A nanobody against a Cdc6 C-terminal domain

The surface this nanobody covers is a patch of helices and adjoining loops on a Cdc6 C-terminal domain-containing protein from Halobacteria, where hydrophobic side chains lie among charged ones. All structures and changes in binding described here come from calculation, and none has been measured.

Target sequence: MQDELESLPTQSQLTLFSLLQLEAEGKTPCKRSDIYERYQLVANLIDTDIVSNRTIHDRISQLRLKGFIKHDERNDGIHGGSYYLYSLDIRQEIVENALQQSNARVSDLFEA

Starting nanobody: QVQLQESGGGLVQAGGSLRLSCATSTHTLSGYSMAWFRQAPGKEREFVAVLFARYRVPDYANSVKNRFTISRDNAKNTVYLQMNSLKPEDTAVYYCAAMANNNNPNKPSVYDNWGQGTQVTVSS

In silico complex, binder last:
């Protein structure tokens, strides 16, 4: 689990960190757009490339397939459509420890 | 019990800047999530900014984004709020607060420790 997290591509790690922080803030379950919005702030902070919304959507899908995040389908009744809400599917501590031990850019997101 | 002390408040003209400080002599702040709240007369305490214990990515209230910056200096055991482009509506008593976990930072009730507050007055 932790070794698998540490070997994720950097952009996938930034995506996972974005959801981690949203969950720590008590803002999950959340929409994919909330994750992308946070991702943009995170990527800017550490001066890394900001990839497209579509790319982040693909990263979220891969993270879900690996069991790191989960989604719940919401339906807003007969007047609303369905959409997905996301949250972590592993303990916050595991994600924190793995990301702190990854590459230098991701570790910069944590206090030294 | 963490004893927090704010400083740096005062009177400033609109468009000006102030830097607030929050320090303690009793504890190491690096283990705490630190926030600033403010309270104008007759209003509830309002979230301003937070810096989480383990994370360097801060969060801000929409009303202060791009104008205020929260930061931490572990060597000085101090948390700062740099306030730029101040407006009369920023006039309030500013409080520093600390919590030991990463709870919902917008709620005053999750914070275990509070300072006495420092007055910021922005004149037009």
């Amino acid at each position: 689990m932790q070794d698998e997290l540490e070997s994720l591509p950097t952009q996938s790690q930034l995506t996972l960190f974005s959801l981690l922080q949203l969950e720590a803030e008590g803002k999950t379950p959340c929409k994919r757009s909330d994750i992308y919005e946070r991702y943009q702030l995170v990527a800017n902070l550490i001066d890394t490339d900001i990839v497209s919304n579509r790319t982040i959507h693909d990263r979220i899908s891969q993270l879900r397939l690996k069991g790191f995040i989960k989604h719940d389908e919401r339906n807003d009744g007969i007047h609303g459509g369905s959409y997905y809400l996301y949250s972590l599917d592993i303990r916050q501590e595991i994600v924190e420890n793995a990301l702190q031990q990854s590459n230098a850019r991701v570790s910069d997101l944590f206090e030294a | 019990q963490v004893q927090l002390q704010e400083s740096g408040g005062g009177l400033v003209q609109a468009g000006g800047s102030l830097r607030l400080s929050c320090a303690t002599s009793t504890h190491t702040l690096s283990g705490y999530s630190m926030a600033w709240f403010r309270q104008a007369p007759g209003k509830e305490r309002e979230f301003v900014a937070v810096l989480f214990a383990r994370y360097r990515v801060p969060d801000y209230a929409n009303s202060v984004k791009n104008r205020f910056t929260i930061s931490r200096d572990n060597a000085k055991n101090t948390v700062y709020l740099q306030m730029n482009s101040l407006k009369p509506e920023d006039t309030a008593v500013y409080y520093c607060a600390a919590m030991a976990n990463n709870n919902n930072p917008n709620k005053p009730s999750v914070y275990d420790n509070w300072g006495q507050g420092t007055q910021v007055t922005v004149s037009s």

Residues are numbered sequentially along each chain, not by an antibody scheme. Swaps are always in the binder, mostly in its binding loops, CDR1 to CDR3. Each design is built on and compared with the template, meaning the best design so far, initially the starting nanobody.

What happens with Y55->I and R56->L in CDR2? Y55 rests on target F17, L20, Q21 and F110 and hydrogen-bonds to E96, while R56 lies along target L109 to E111 and bonds to the D108 backbone.

Prediction: The design ranks worse. Its pose is uncertain, but these aliphatic side chains cannot supply the hydrogen bonds of tyrosine and arginine, which may matter.

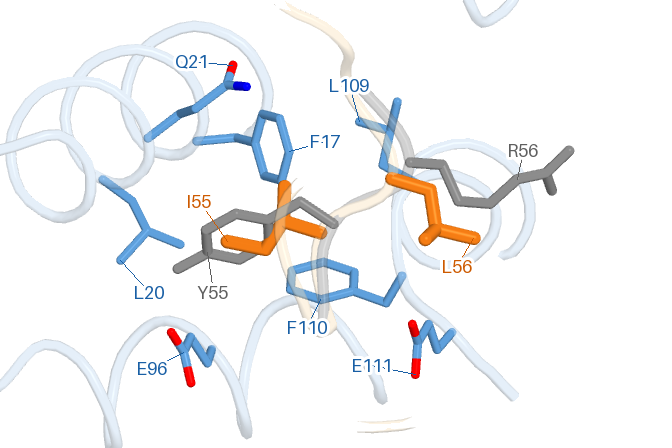
Y55->I and R56->L near target F17, E96 and F110, with old side chains gray, new ones orange and target residues blue, as in every close-up. Each close-up shows one of several predicted models, with close polar atoms joined by dashes; some don't hold up in repeat predictions, and the text doesn't count them.

How do S30->N in CDR1 and A53->S in CDR2 fare? Both old residues only graze target E111.

Prediction: Computed binding is essentially unchanged, and the template stays. S53 still grazes the target and N30 finds no lasting partner, suggesting that these modest changes are peripheral.

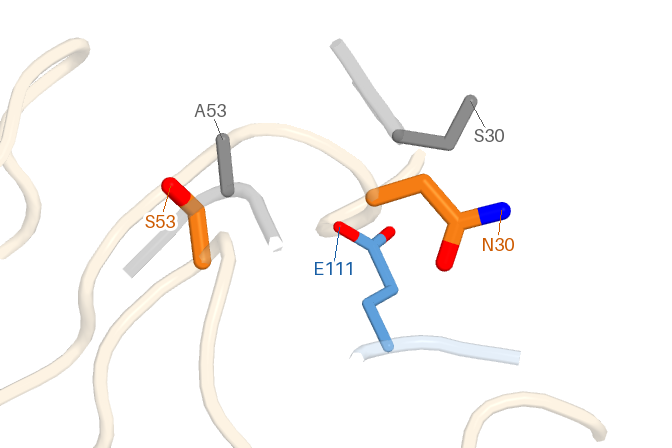
S30->N and A53->S near target E111.

What about R54->D with R56->N? CDR2's R54 forms a salt bridge with target E96 and a backbone bond with E111, and R56 follows the target's D108 to E111 stretch.

Prediction: The calculation disfavors the pair and gives no reliable pose. Removing positive charge and adding an acid beside an acidic surface is a plausible cause.

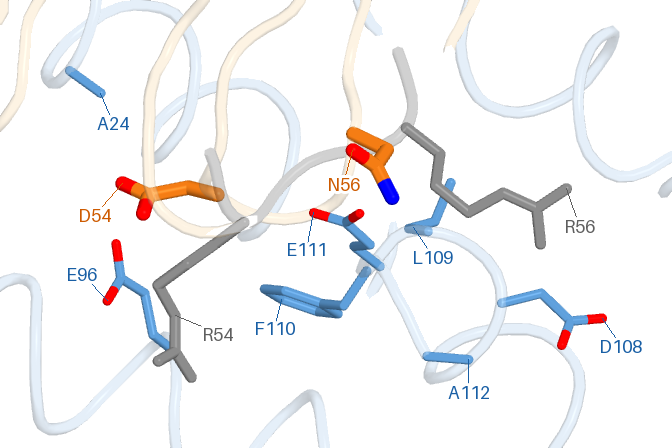
R54->D and R56->N, overlaid on the earlier pose, near target E96 and D108 to A112.

How does Y55->L do alongside D59->E? Y55 covers the patch around target F17, while D59, also in CDR2, pairs with target K27 close to the like-charged E25.

Prediction: This is a poorer predicted binder, and its placement is unclear. Leucine lacks the ring and hydroxyl, and glutamate moves the charge outward, so either could be responsible.

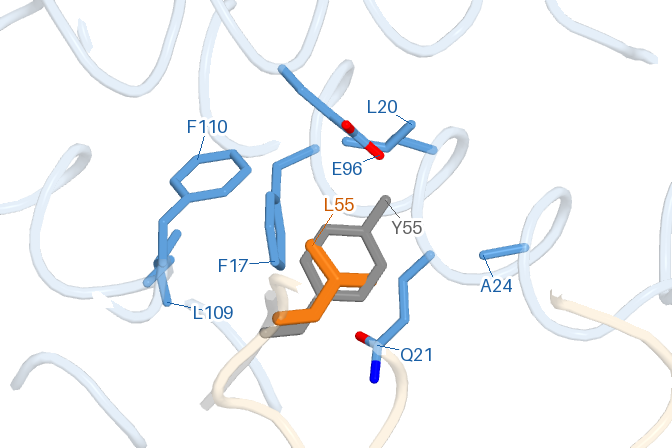
Y55->L near target F17, L20, Q21, E96 and F110.

What follows from F52->Y and N104->L? F52 in CDR2 leans on target E25, which N104 in CDR3 just brushes.

Prediction: Computed binding goes down. With no dependable pose, crowding around target E25 by the added hydroxyl or the leucine is only a guess.

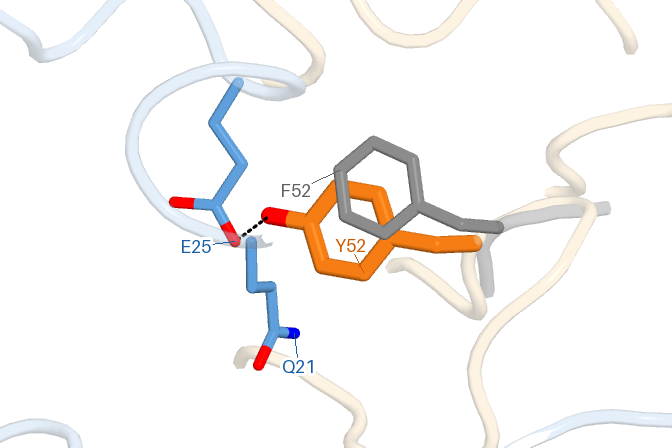
F52->Y near target Q21 and E25.

And F52->L on its own, replacing the ring that lies against target E25?

Prediction: The design ranks far better and becomes the template. L52 touches target Q21 as well as E25. Elsewhere, binder D59 meets target R38, framework K65 pairs with target E37, and binder N104 gains a backbone bond to target E25, although Y55 and V57 give up some packing. The smaller side chain probably lets the surrounding binder settle more closely.

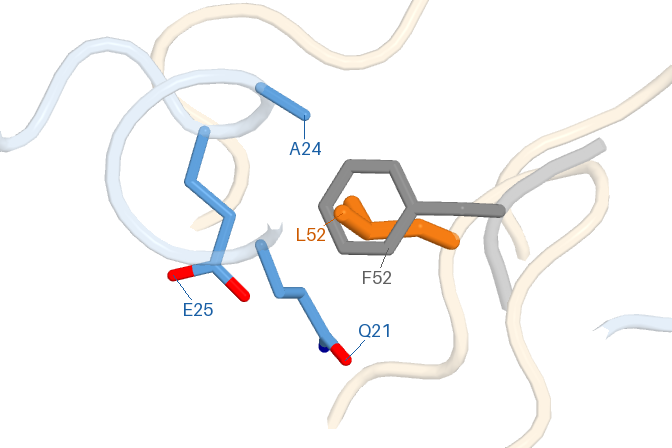
F52->L near target Q21, A24 and E25.

What do R54->G and N102->R bring? In this template, R54 holds target E111 only through the backbone, and N102 in CDR3 skims target A24 and E25.

Prediction: The pair is predicted to bind more tightly and is carried forward. G54 keeps the backbone bond, while R102 rests on target A24 and forms a salt bridge with E96. Positive charge seems better placed here, though glycine's flexibility may also contribute.

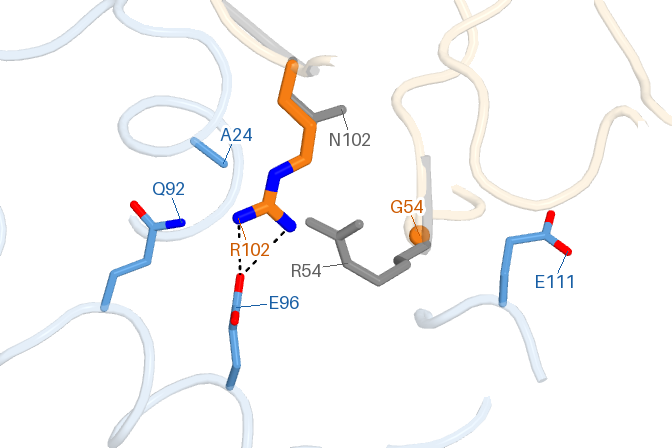
R54->G and N102->R near target A24, Q92, E96 and E111.

How do G54->Y and D59->Q compare? G54 bonds to the backbone of target E111, and D59 now forms salt bridges with target K27 and R38.

Prediction: Computed binding falls sharply. Y54 preserves the backbone bond, but neutral Q59 hardly reaches the target. The lost salt bridges are the likelier cause, although tyrosine's bulk cannot be excluded.

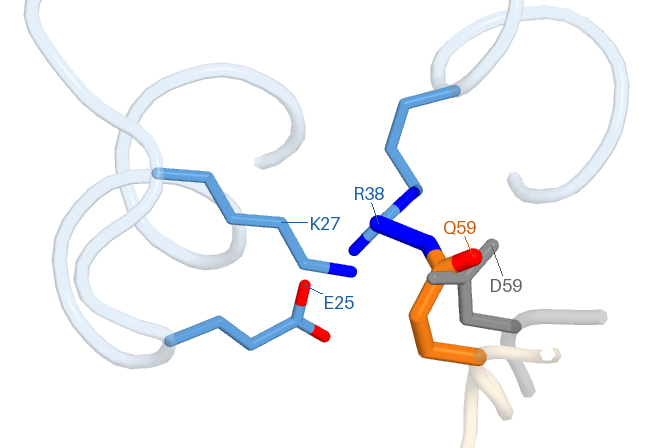
D59->Q near target E25, K27 and R38.

What about P58->R with D59->S? P58 in CDR2 lightly touches target L41, and D59 pairs with target K27 and R38.

Prediction: The calculation strongly disfavors this design. R58 finds no stable partner, S59 makes no salt bridge, and binder N104 loses its bond to target E25. The acid again appears valuable, though removing proline may also loosen the loop.

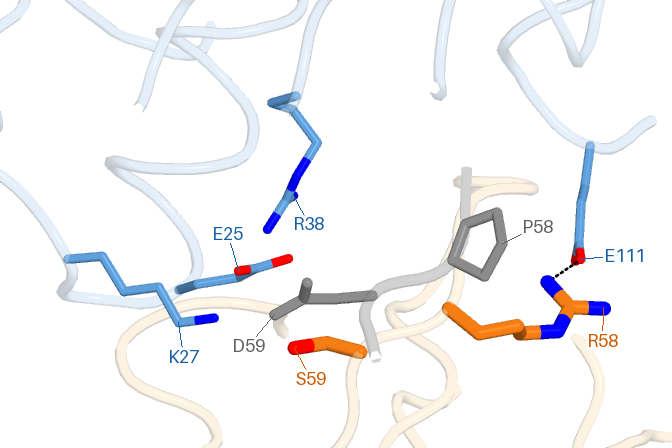
P58->R and D59->S near target E25, K27, R38 and E111.

Where do G31->S and N103->R lead? G31 in CDR1 has no regular target contact, and N103 in CDR3 brushes target A24 and E25.

Prediction: The result is a better predicted binder and the new template. S31 stays clear of the target, and R103 only skims target E23 to G26. The contacts do not explain the gain, but attraction to the nearby glutamates is possible.

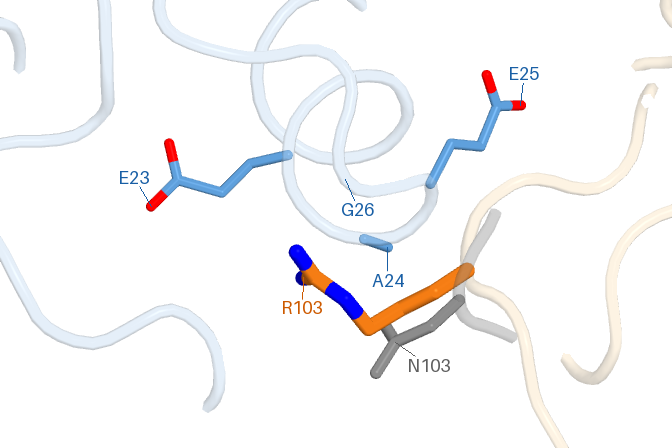
N103->R near target E23, A24, E25 and G26.

What happens with R102->N and P105->A in CDR3? R102 touches target A24 and pairs with E96, while P105 sits against target E25.

Prediction: The design ranks about level, so the template is kept. N102 hydrogen-bonds to target Q92 and E96, and A105 makes backbone bonds with target A24 and E25. Alanine has the backbone NH that proline lacks, and this rearranged bonding may offset the missing salt bridge.

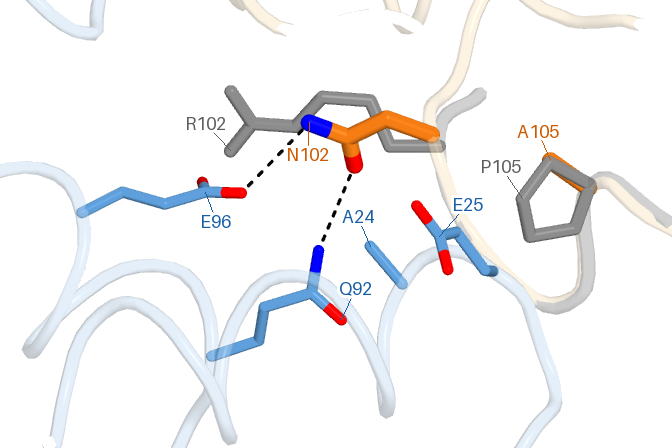
R102->N and P105->A near target A24, E25, Q92 and E96, with the old binder overlaid on the new pose.

How do S30->G and R56->Y fare? S30 grazes target E111, while R56 runs along target L109 to E111 and now has a salt bridge with D108.

Prediction: The pair is predicted to bind much more weakly. G30 still grazes the target, and Y56 keeps most of the packing but loses its hold on target D108. That points toward a need for positive charge at binder position 56.

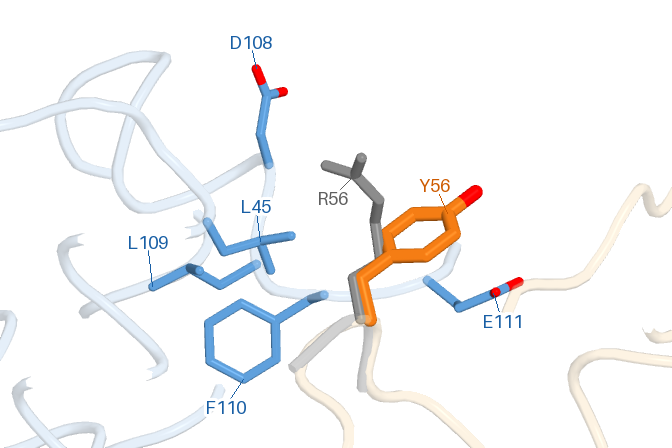
R56->Y near target L45 and D108 to E111.

What follows from P58->V and R103->T? P58 brushes target L41, and R103 lies loosely over target E23 to G26.

Prediction: This design ranks far worse. Both new residues remain at the margin, while binder V57 loses its bond to target Q21 and its contact with L41. Proline may have held CDR2 in shape, and the lost positive charge could add to the cost.

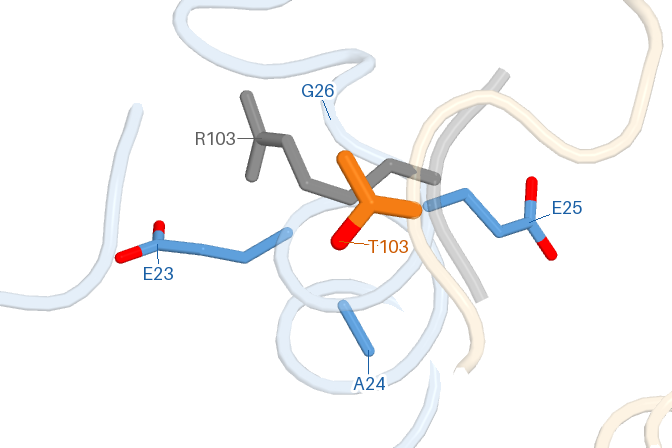
R103->T near target E23 to G26.

What about R56->K with P105->S? R56 pairs with target D108, and P105 rests on target E25.

Prediction: Computed binding goes down. K56 retains the salt bridge and hydrogen bonds, but S105 scarcely touches target E25, and binder N106 loses its bond to target K27. A looser CDR3 is one explanation, and lysine's slimmer tip is another.

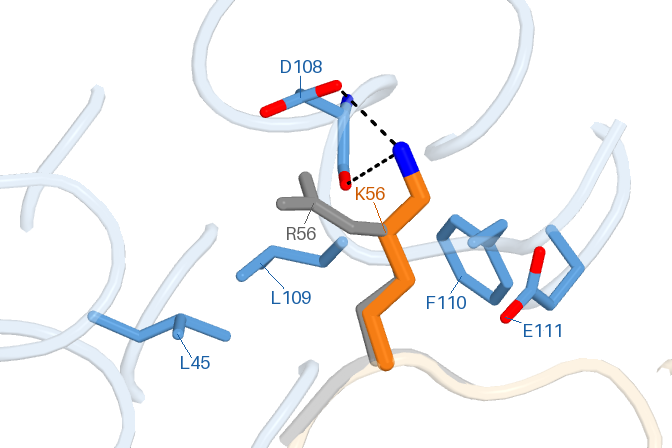
R56->K near target L45 and D108 to E111.

How do Y55->N and V57->M compare? Y55 spans target F17, L20, Q21, A24 and F110, while V57 in CDR2 nestles among target F17, L41, V42, L45 and L109.

Prediction: This is a much poorer predicted binder, with no trustworthy pose. Asparagine probably leaves the hydrophobic patch underfilled, and methionine may be too long for valine's place.

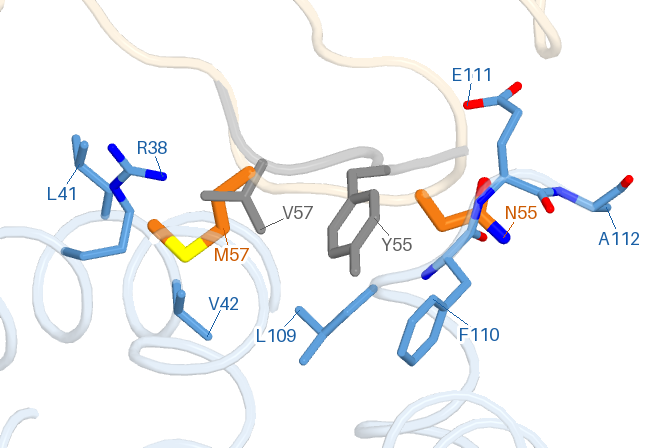
Y55->N and V57->M, overlaid on the earlier pose, near target R38, L41, V42 and L109 to A112.

What does R102->N do alone, replacing the arginine that touches target A24 and pairs with E96?

Prediction: Computed binding drops steeply. N102 merely grazes target A24, and the salt bridge is gone. This isolates the value of R102 and implies that P105->A compensated earlier, perhaps by letting asparagine reach its partners.

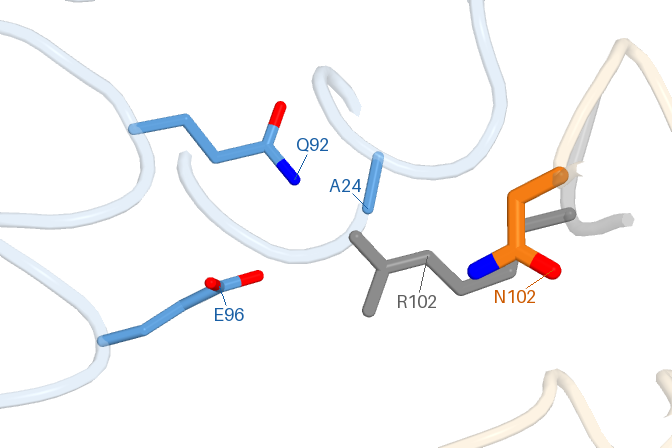
R102->N near target A24, Q92 and E96.

How do S30->R and Y55->Q fare? S30 is at the edge by target E111, and Y55 covers the patch around target F17 while bonding to E96.

Prediction: The calculation heavily disfavors the pair and cannot place it with confidence. Glutamine can hydrogen-bond but lacks a broad hydrophobic face, a likely cost, though R30 may share the blame.

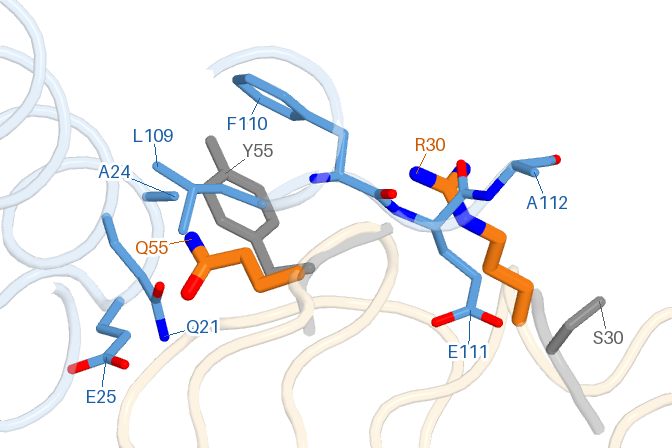
S30->R and Y55->Q, overlaid on the earlier pose, near target Q21, A24, E25 and L109 to A112.

What do N104->G and S109->E bring to CDR3? N104 bonds backbone to backbone with target E25, and binder S109 has no consistent target contact.

Prediction: The design ranks better and takes over as the template. G104 keeps the bond, binder E109 stays off the target, and binder P105 gains contact with target K27. Glycine may ease the turn of the loop, but the swaps cannot be credited separately.

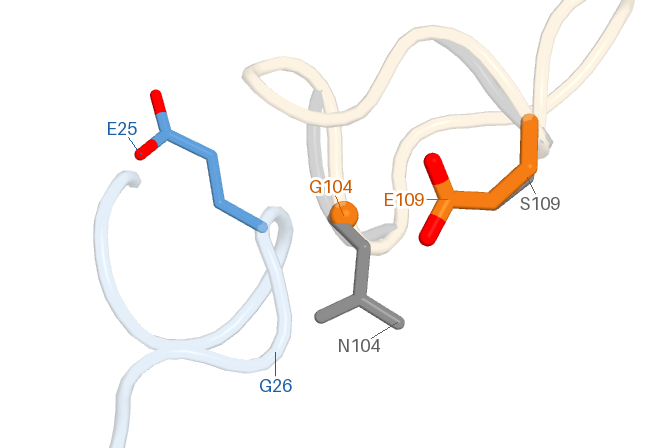
N104->G and S109->E near target E25 and G26.

What happens with G54->Q and R102->F? G54 bonds to the backbone of target E111, and R102 pairs with target E96 beside A24.

Prediction: The design is predicted to bind more weakly. Q54 keeps the backbone bond, but F102 finds no firm contact, and binder G104 and P105 lose their hold on target E25. Losing the salt bridge probably unsettles CDR3.

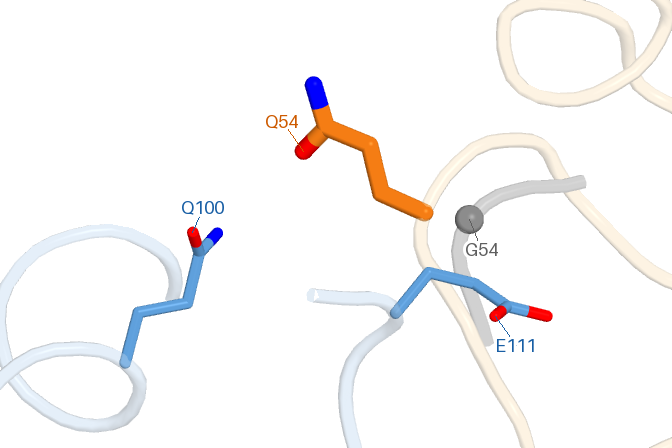
G54->Q near target Q100 and E111.

The best design overall carries G31->S, F52->L, R54->G, N102->R, N103->R, N104->G and S109->E. It ranks far better than the starting nanobody, and its interface is predicted with confidence.

Final nanobody: QVQLQESGGGLVQAGGSLRLSCATSTHTLSSYSMAWFRQAPGKEREFVAVLLAGYRVPDYANSVKNRFTISRDNAKNTVYLQMNSLKPEDTAVYYCAAMANRRGPNKPEVYDNWGQGTQVTVSS

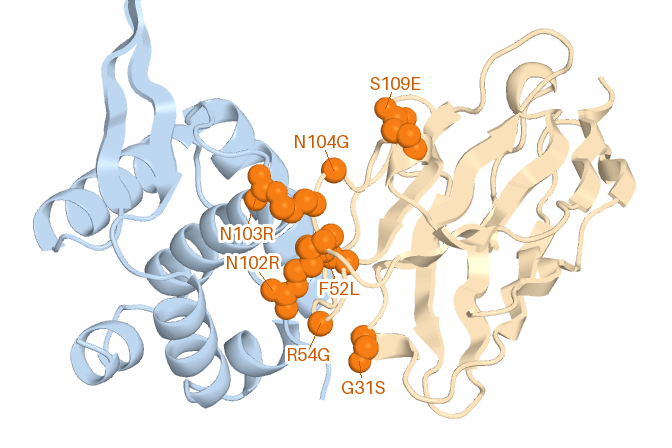
The final complex, with the target pale blue, the binder pale orange and side chains that differ from the start as orange spheres.

The predictions favor a CDR2 that fills the target's hydrophobic patch. Tyrosine at binder position 55 covers target F17, L20 and F110 while bonding to E96, and compact V57 fits among target L41, V42, L45 and L109. At binder position 52, leucine is clearly preferred to phenylalanine.

Around this core, they favor complementary charges: binder R102 for target E96, R56 for target D108, D59 for target K27 and R38, and framework R72 for target E111. Glycine suffices at binder positions 54 and 104, which bond through the backbone, and arginine at 103 suits the acidic rim, although these swaps were never tested singly.

Designs fare worse in the calculation when they replace Y55, R56, D59 or P58, always with a second swap that blurs the cause. The clearest thing to avoid is removing the charge at binder position 102 with nothing to compensate for it.